# Design review: a minibinder against the CRISPR-associated exonuclease Cas4

The target was a bacterial Cas4 sequence, possibly a single domain: MSVTGTLVQSYAVCPRQAWLMARQMEPEREFELLVEGRLNQLEHYERSMKEIELPGMKIDRVRREGGRLVFSEIKKSTRYLPAARLQVGYYLLRLREEGIEASGEILVPKERFREEVELTPELEEKVSETVEKLERLLESYQPPPARRIRYCGKCAYAEFCWS

The starting design was an 88-residue minibinder: MSLKELEERAEKVVKESDDPTISPEELKELLRKHFKDRVKVKRFKNMLRLISGDKEMFLKVVQREGYVLIVFYGGANPKNKVIILERR

The predicted pose of the binder on its target:
């Protein structure tokens, strides 16, 4: 299992949510290829990837401003703004690792909210720490225990955890 | 019951179903029929949560054409167990 921007945000909200979401989203590609090969009398399941997306990144919007890329993350509310900053920071860090200089912004159209996000040393440190913790969490075969927190009220997994 | 017993019984239900088209809802109902009130079984999308006292484990149902993968998480086995249900 690998880190994604969605998992970074989820972890900042609730580590148990991140653990559950990761398992639910994880492709079972190795087993699928094995079974499909048997069922189809196996041909070539090896394929060169013709186009490669950056793993763990799905950027909502990209534009160019003054010779610099600006990507936007669109959110429904500012309820999880600290988590959204970590997600955007993660994307900026990944782009920089690919040699792409960019800045980010968080847009919440319903609230007419906009915030610029730059990859400061402080944000980079927080993102790196979060990613390390998330990597260790993803390696755990049991989830963190369910804990009632303020975010549970709107969590998609709330019934799964509590009812 | 112990996590080991929970996992073993869930595995038995999955294998005995022998249904390469089983849905998450159908597997939930089979598990509920087997466990009755000893284990609560909850579903969210393709994932099932099995609860026995303070013990919990999860199954993920991956439906494909001609087969289904049942992936076990959080059980007594530290490696993910995968059961493949396919046409013979």
């Amino acid at each position: 299992m690998s880190v994604t921007g969605t998992l970074v945000q989820s972890y900042a909200v609730c580590p148990r949510q991140a653990w559950l979401m990761a398992r639910q989203m994880e492709p079972e590609r190795e087993f699928e290829l094995l079974v499909e090969g048997r069922l189809n009398q196996l041909e070539h399941y090896e394929r060169s990837m013709k186009e490669i997306e950056l793993p763990g990144m799905k950027i909502d919007r990209v534009r160019r401003e003054g010779g610099r890329l600006v990507f936007s993350e669109i959110k429904k509310s500012t309820r999880y703004l600290p988590a959204a900053r970590l997600q955007v920071g993660y994307y900026l860090l990944r782009l920089r690792e690919e040699g792409i200089e960019a800045s980010g912004e968080i847009l919440v159209p319903k609230e007419r909210f906009r915030e610029e996000v730059e990859l400061t040393p402080e944000l980079e440190e927080k993102v790196s720490e979060t990613v390390e913790k998330l990597e260790r969490l993803l390696e755990s075969y049991q989830p963190p225990p369910a804990r009632r927190i303020r975010y549970c009220g709107k969590c998609a997994y709330a019934e799964f955890c509590w009812s | 019951m112990s996590l080991k017993e929970l996992e073993e019984r869930a595995e038995k239900v999955v294998k005995e179903s022998d249904d390469p088209t089983i849905s998450p809802e159908e597997l939930k109902e089979l598990l509920r029929k087997h466990f009755k009130d000893r284990v609560k079984v909850k579903r969210f999308k393709n994932m099932l949560r099995l609860i026995s006292g303070d013990k919990e484990m999860f199954l993920k149902v991956v439906q494909r054409e001609g087969y289904v993968l049942i992936v076990f998480y959080g059980g007594a086995n530290p490696k993910n167990k995968v059961i493949i249900l396919e046409r013979r």

The binder laid its sheet across the target's helices and C-terminal end. Binder Phe44, Met47 and Phe58 gathered around target Phe160, with Phe58 also reaching target Trp19, Leu20 and Pro143. Binder Glu56 and Arg49 lay near target Arg16, while the last two strands extended toward target Phe31 and Val35. All structures and binding outcomes here came from computational prediction, not measurement.

Step 1. With p.Phe44Trp and p.Phe58Leu on the binder, predicted binding was flat against the starting design, which remained the current lead. In the first strand, Trp44 kept the packing against target Ala156, Tyr157 and Phe160 and the backbone hydrogen bond to Gln24, but no longer packed against Gln24. In the third strand, the smaller Leu58 lost target Leu20. Binder Tyr73 and Asn80 picked up target Tyr141, perhaps offsetting the losses.

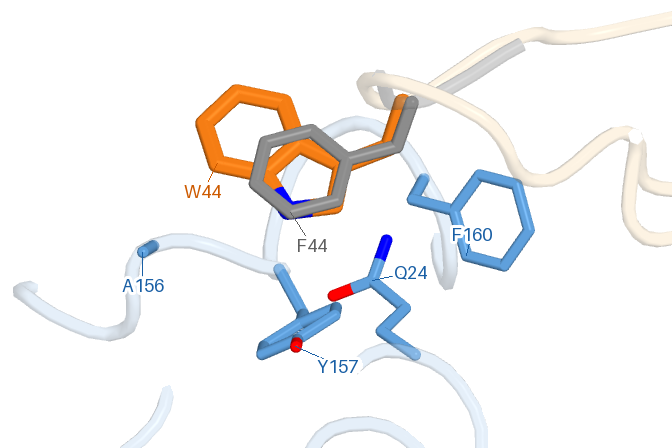
The p.Phe44Trp edit beside target Gln24, Ala156, Tyr157 and Phe160, with the old side chain gray, the new one orange and target residues blue. Only one of the repeated predictions is pictured each time, with dashes for its possible hydrogen bonds; the text goes by what most predictions agree on, which may be fewer bonds.

Step 2. When p.Arg49Ala was introduced, the predicted verdict was improvement, and the edit was carried forward. From the second strand, binder Arg49 had hydrogen-bonded to the backbone of target Phe160 and Cys161, but it also held a positive charge close to target Arg16. Alanine kept only the packing against Phe160. Relief of charge repulsion probably outweighed the lost bonds.

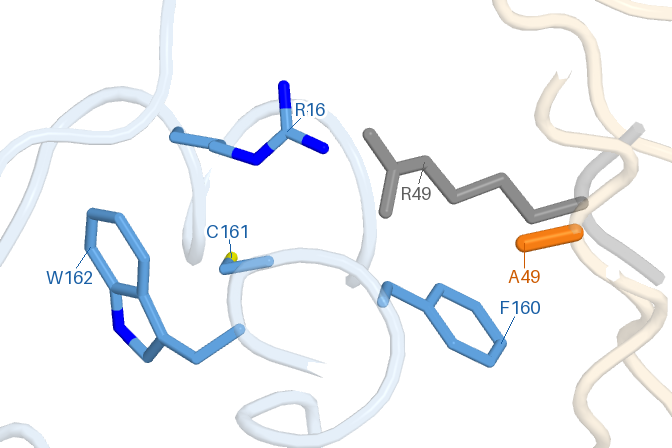
The p.Arg49Ala edit with target Arg16, Phe160, Cys161 and Trp162.

Step 3. Together, p.Leu3Ile and p.Phe44Arg were expected to leave binding about as it was, and neither was kept. Binder position 3, in the first helix, only grazed target Gln142 either way. Arg44 packed against target Ala156, Tyr157 and Phe160 as phenylalanine had, and traded packing on Gln24 for a further hydrogen bond to it. Arginine's long aliphatic stem could apparently stand in for a ring here.

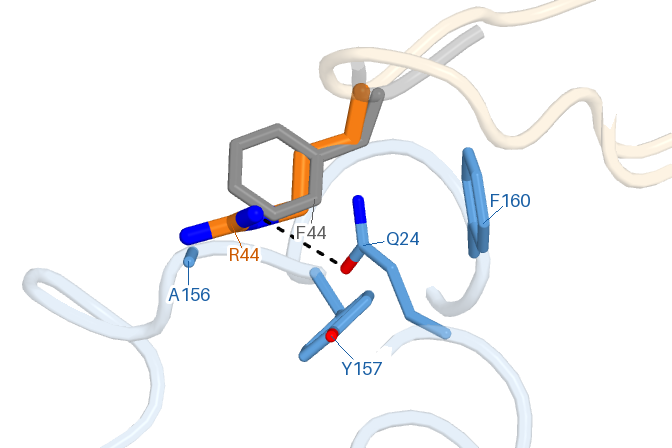
The p.Phe44Arg edit with target Gln24, Ala156, Tyr157 and Phe160.

Step 4. Predicted binding after p.Leu48Phe and p.Val71Ile was stronger, and the variant became the current lead. Binder position 48, in the second strand, was marginal to target Phe160 before and after. In the fourth strand, Ile71 gave up valine's packing against target Glu28, and binder Lys60, Leu69 and Tyr73 also lost contacts with that residue. These losses did not explain the gain, though the binder may have settled differently.

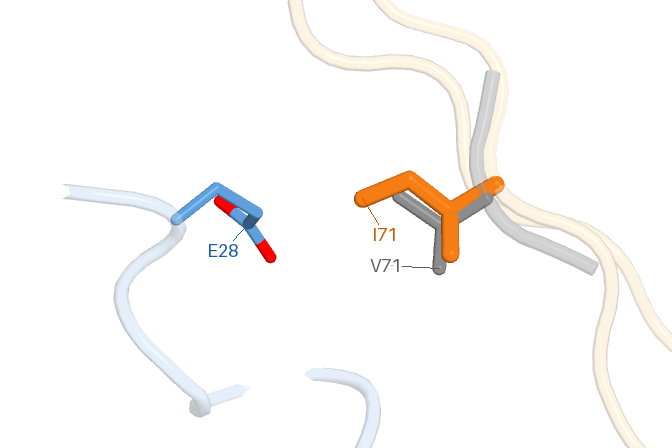
The p.Val71Ile edit with target Glu28.

Step 5. The variant with p.Lys42Arg and p.Arg87Asn was predicted to bind about as well as the current lead and was set aside. In the binder's first strand, Arg42 preserved the positive charge and the packing against target Glu159 and Phe160, but lost Ser163. Binder loop position 87 had no lasting target contact in either form.

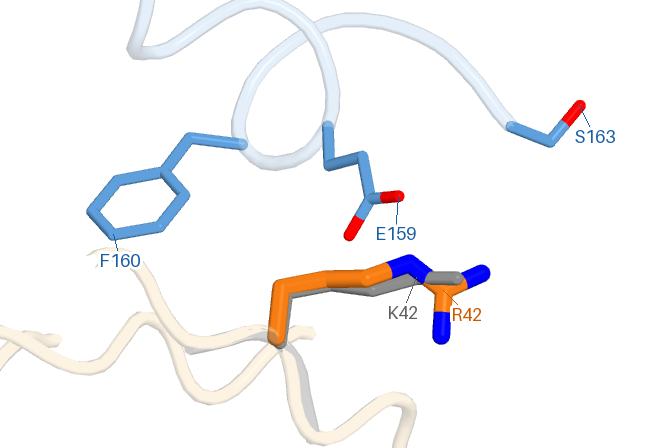
The p.Lys42Arg edit with target Glu159, Phe160 and Ser163.

Step 6. The combination of p.Leu69Phe, p.Gly74Trp and p.Val82Lys was computed to be unfavorable for binding and was dropped. Binder strand positions 69 and 82 made no steady target contact before or after. The backbone of binder Gly74 had hydrogen-bonded to target Gln142, whereas Trp74 merely brushed Tyr141 and Gln142. Backbone bonds from binder Gly75 and Asn77 to target Tyr141 also disappeared. The loop may have needed glycine's compactness and flexibility, though that edit was not tested alone.

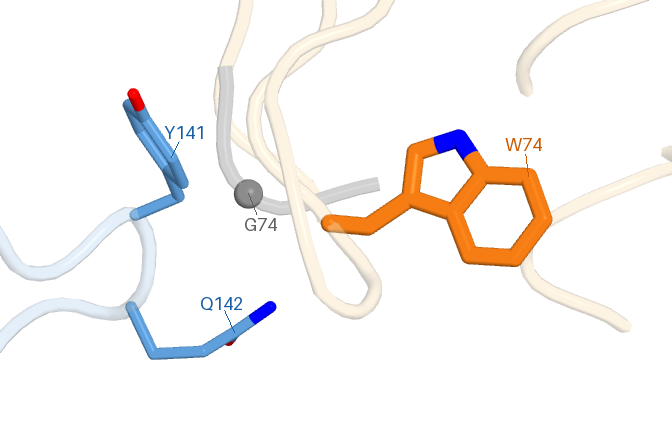
The p.Gly74Trp edit with target Tyr141 and Gln142.

Step 7. With p.Asn46Ile and p.Pro78Tyr, both in binder loops, predicted binding went up, and both were carried forward. Ile46 lost asparagine's hydrogen bond to target Gln24. Pro78 had scarcely reached target Tyr141, but Tyr78 packed against it and bonded to it through the backbone. Binder Lys79 gained a backbone bond to the same residue as Asn77 lost one. This closer fit around Tyr141 was the likelier source of the gain.

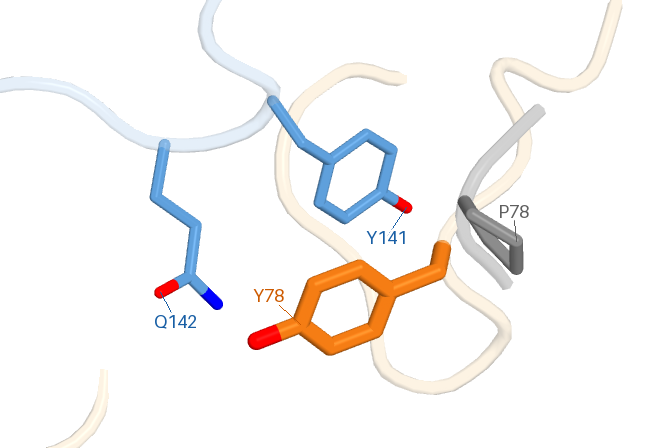
The p.Pro78Tyr edit with target Tyr141 and Gln142.

Step 8. For p.Ile46Asn, p.Ile51Gln and p.Ile84Lys, the modelled verdict was improvement, giving a new current lead. Restoring binder Asn46 restored its hydrogen bond to target Gln24. In the second strand, Gln51 exchanged isoleucine's packing on target Phe160 for a hydrogen bond to its backbone, while position 84 stayed out of steady contact. Binder Lys40 and Lys42 also gained hydrogen bonds to target Ser163. The added polar contacts plausibly helped, but no single edit could take the credit.

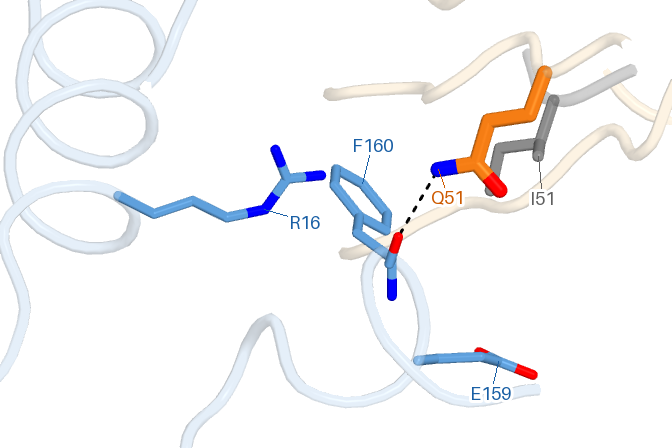
The p.Ile51Gln edit with target Arg16, Glu159 and Phe160.

Step 9. On its own, p.Glu56Asp was expected to weaken binding greatly, and it was discarded. This third-strand binder residue kept its salt bridge with target Arg16. However, binder Asn46 lost its bond to target Gln24, and the loop containing binder Gly74, Gly75 and Lys79 rearranged its bonds to target Tyr141 and Gln142. Holding the salt bridge with a side chain one carbon shorter may have pulled the binder out of position.

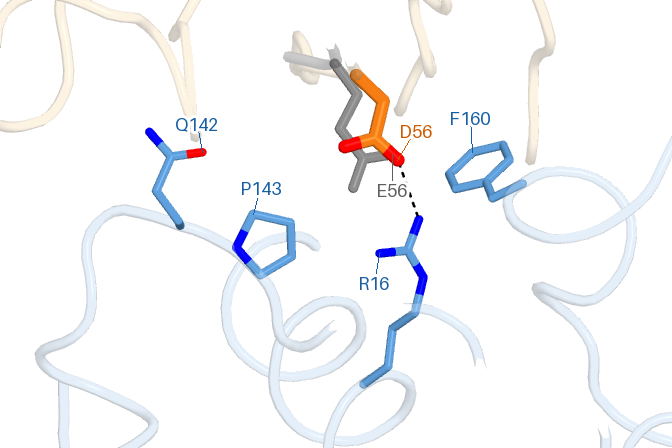
The p.Glu56Asp edit with target Arg16, Gln142, Pro143 and Phe160.

Step 10. Predicted binding after p.Arg43Asp and p.Val62Asn was far weaker, so the current lead stood. Binder position 43, in the first strand, stayed at the fringe of target Glu159 and Phe160, and third-strand Asn62 only grazed target Glu28. Hydrogen bonds to target Gln24, Tyr141 and Ser163 were lost elsewhere. A negative charge near Glu159, or the loss of a strand-favoring valine, might have contributed, but the edited residues' own contacts explained little.

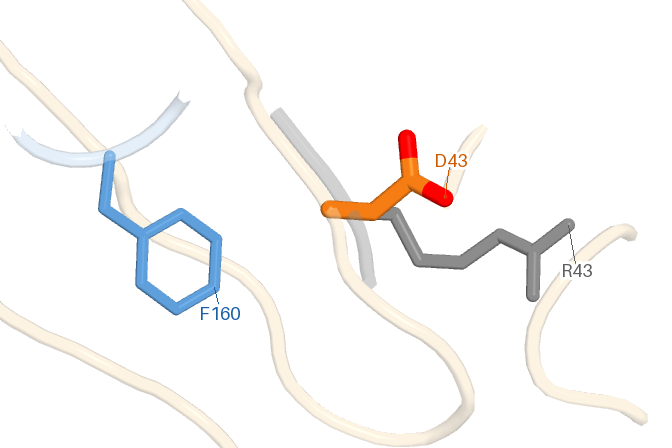
The p.Arg43Asp edit with target Phe160, the old binder laid onto the new pose.

Step 11. The variant with p.Lys42Leu, p.Ala76Gly and p.Val82Ile was predicted to bind more avidly than the current lead and replaced it. Binder Leu42 gave up lysine's hydrogen bonds to target Glu159 and Ser163, packing instead against Phe160 and Ser163. Loop residue Gly76 came just within reach of target Tyr141, Ile82 made no steady contact, and binder Glu56 gained a backbone bond to target Gln142. A nonpolar neighbor for Phe160 and a more pliable loop were both possible causes.

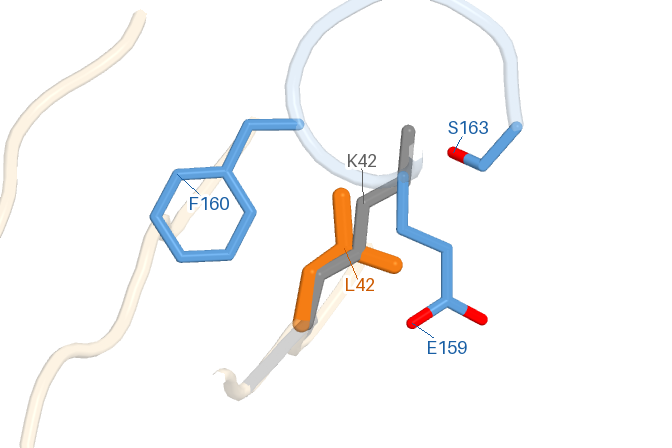
The p.Lys42Leu edit with target Glu159, Phe160 and Ser163.

Step 12. The pair p.Asn46Thr and p.Tyr78Phe was computed to be strongly unfavorable for binding and was not kept. Binder Asn46 had bonded to target Gln24 and Tyr78 had rested on target Tyr141, but the variant could not be placed reliably. Isoleucine had been tolerated at 46, and the hydrogen bond at 78 came from the backbone rather than the hydroxyl, so the earlier contacts did not explain a drop this large.

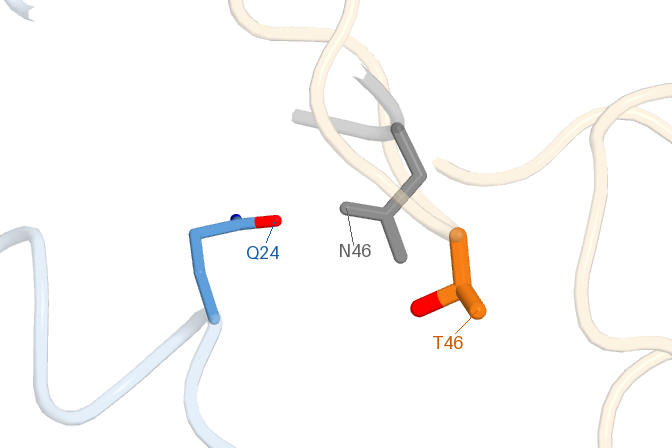
The p.Asn46Thr edit with target Gln24.

Step 13. With p.Phe48Gln, p.Glu56Phe and p.Gly74His, predicted binding fell sharply, and the current lead was retained. No trustworthy binding arrangement emerged. Binder Phe56 could not form a salt bridge with target Arg16, His74 added bulk where glycine had bonded to target Gln142, and Gln48 replaced a ring that had hardly met the target. The first two echoed steps 9 and 6, but their shares could not be separated.

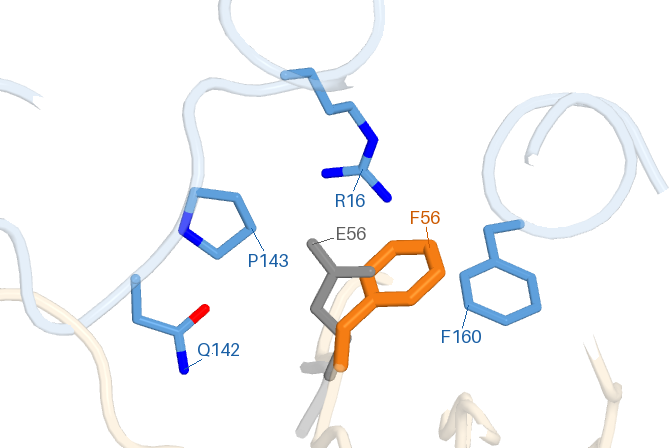
The p.Glu56Phe edit with target Arg16, Gln142, Pro143 and Phe160, the variant laid onto the earlier design's pose.

Step 14. When p.Ala49His and p.Tyr78Leu were introduced, the predicted verdict was severe impairment, and both were dropped. Binder His49 added a hydrogen bond to the backbone of target Phe160, while binder Gln51 lost its own and Glu56 lost its bond to target Gln142. Leu78 retained tyrosine's contacts with target Tyr141. Crowding near target Arg16 and Phe160 was one possible cause, and a poorer fit without the tyrosine ring was another.

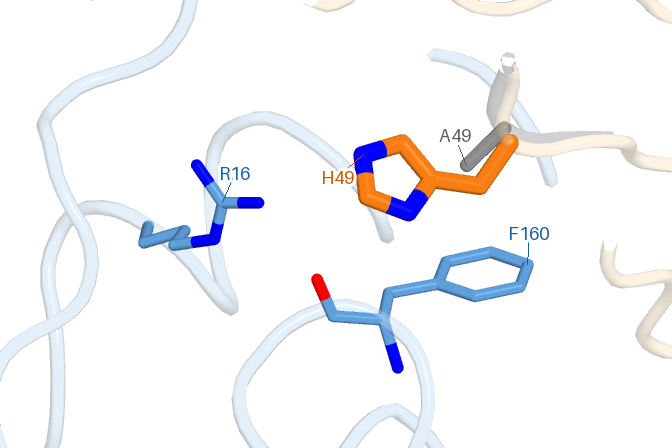
The p.Ala49His edit with target Arg16 and Phe160, the old binder laid onto the new pose.

Step 15. Together, p.Lys45Gln and p.Gln51Met were expected to leave binding roughly unchanged, so the current lead stayed. In a binder loop, Gln45 hydrogen-bonded to target Gln24, which lysine had only skimmed. Met51 packed against target Phe160 instead of bonding to its backbone. Backbone bonds from binder Phe44 to target Gln24, and from binder Glu56 and Gly74 to target Gln142, were lost. The exchanges appeared to cancel.

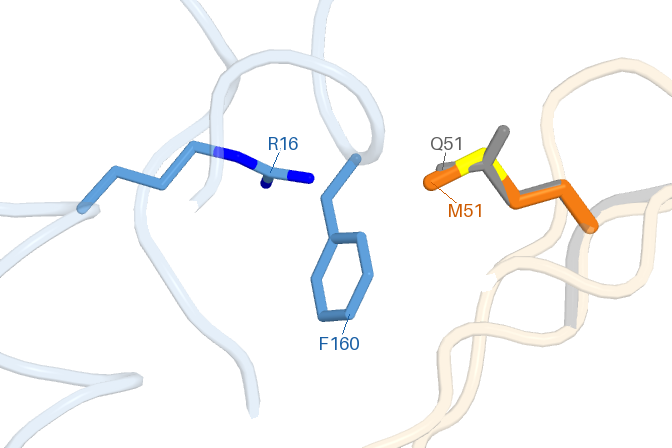
The p.Gln51Met edit with target Arg16 and Phe160, the old binder laid onto the new pose.

Step 16. Predicted binding after p.Phe58Ile and p.Lys60His was much weaker, and neither edit was kept. The variant had no dependable placement on the target. In the binder's third strand, Phe58 had covered target Trp19, Leu20, Pro143 and Phe160, while Lys60 had bonded to the backbone of target Arg23 and packed against Arg23 and Gln24. Leucine had been tolerated at 58 in step 1, so isoleucine's branching near the backbone or histidine's shorter reach may have mattered more than the lost ring.

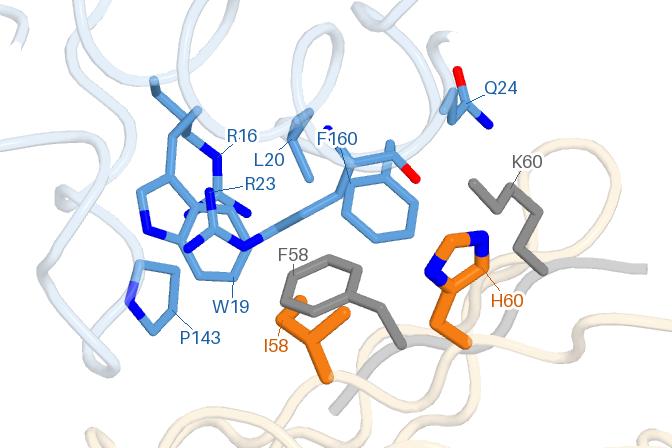
The p.Phe58Ile and p.Lys60His edits with target Arg16, Trp19, Leu20, Arg23, Gln24, Pro143 and Phe160.

The best design overall came from step 11: MSLKELEERAEKVVKESDDPTISPEELKELLRKHFKDRVKVLRFKNMFALQSGDKEMFLKVVQREGYVLIIFYGGGNYKNKIIKLERR

It carried p.Lys42Leu, p.Leu48Phe, p.Arg49Ala, p.Ile51Gln, p.Val71Ile, p.Ala76Gly, p.Pro78Tyr, p.Val82Ile and p.Ile84Lys. It was predicted to bind far better than the start, with a confidently modelled interface.

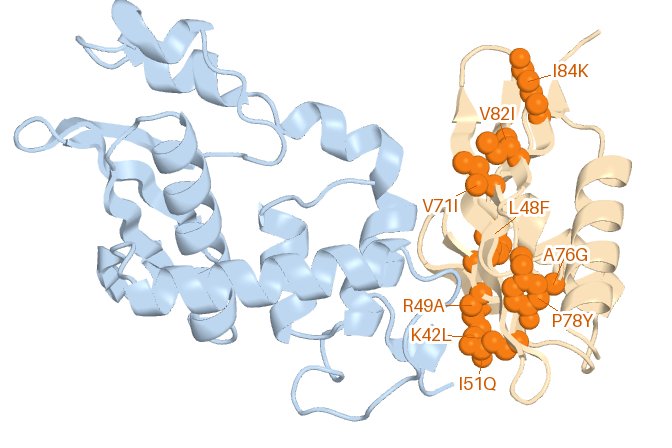
The final complex, with the target pale blue, the binder pale orange and side chains that differ from the start as orange spheres.

The predictions favored a largely nonpolar surface around target Phe160, supplied by binder Leu42, Phe44, Met47, Ala49 and Phe58. Position 44 accepted other large side chains, and 51 accepted glutamine or methionine, each alongside another edit. Near target Arg16, the clearest preferences were a small, uncharged residue at binder 49 and glutamate at 56, both supported by single edits. Target Arg23 and Gln24 were met by binder Asn46, the long Lys60 and Tyr73. At target Tyr141 and Gln142, the predictions favored backbone hydrogen bonds from a glycine-rich binder loop at 74 to 76, together with Tyr78 and Lys79. They argued against arginine at binder 49 and aspartate at 56. Less certainly, since these edits came in groups, they also disfavored bulk at 74, acid at 43, replacing Tyr78, and shrinking 58 and 60 together.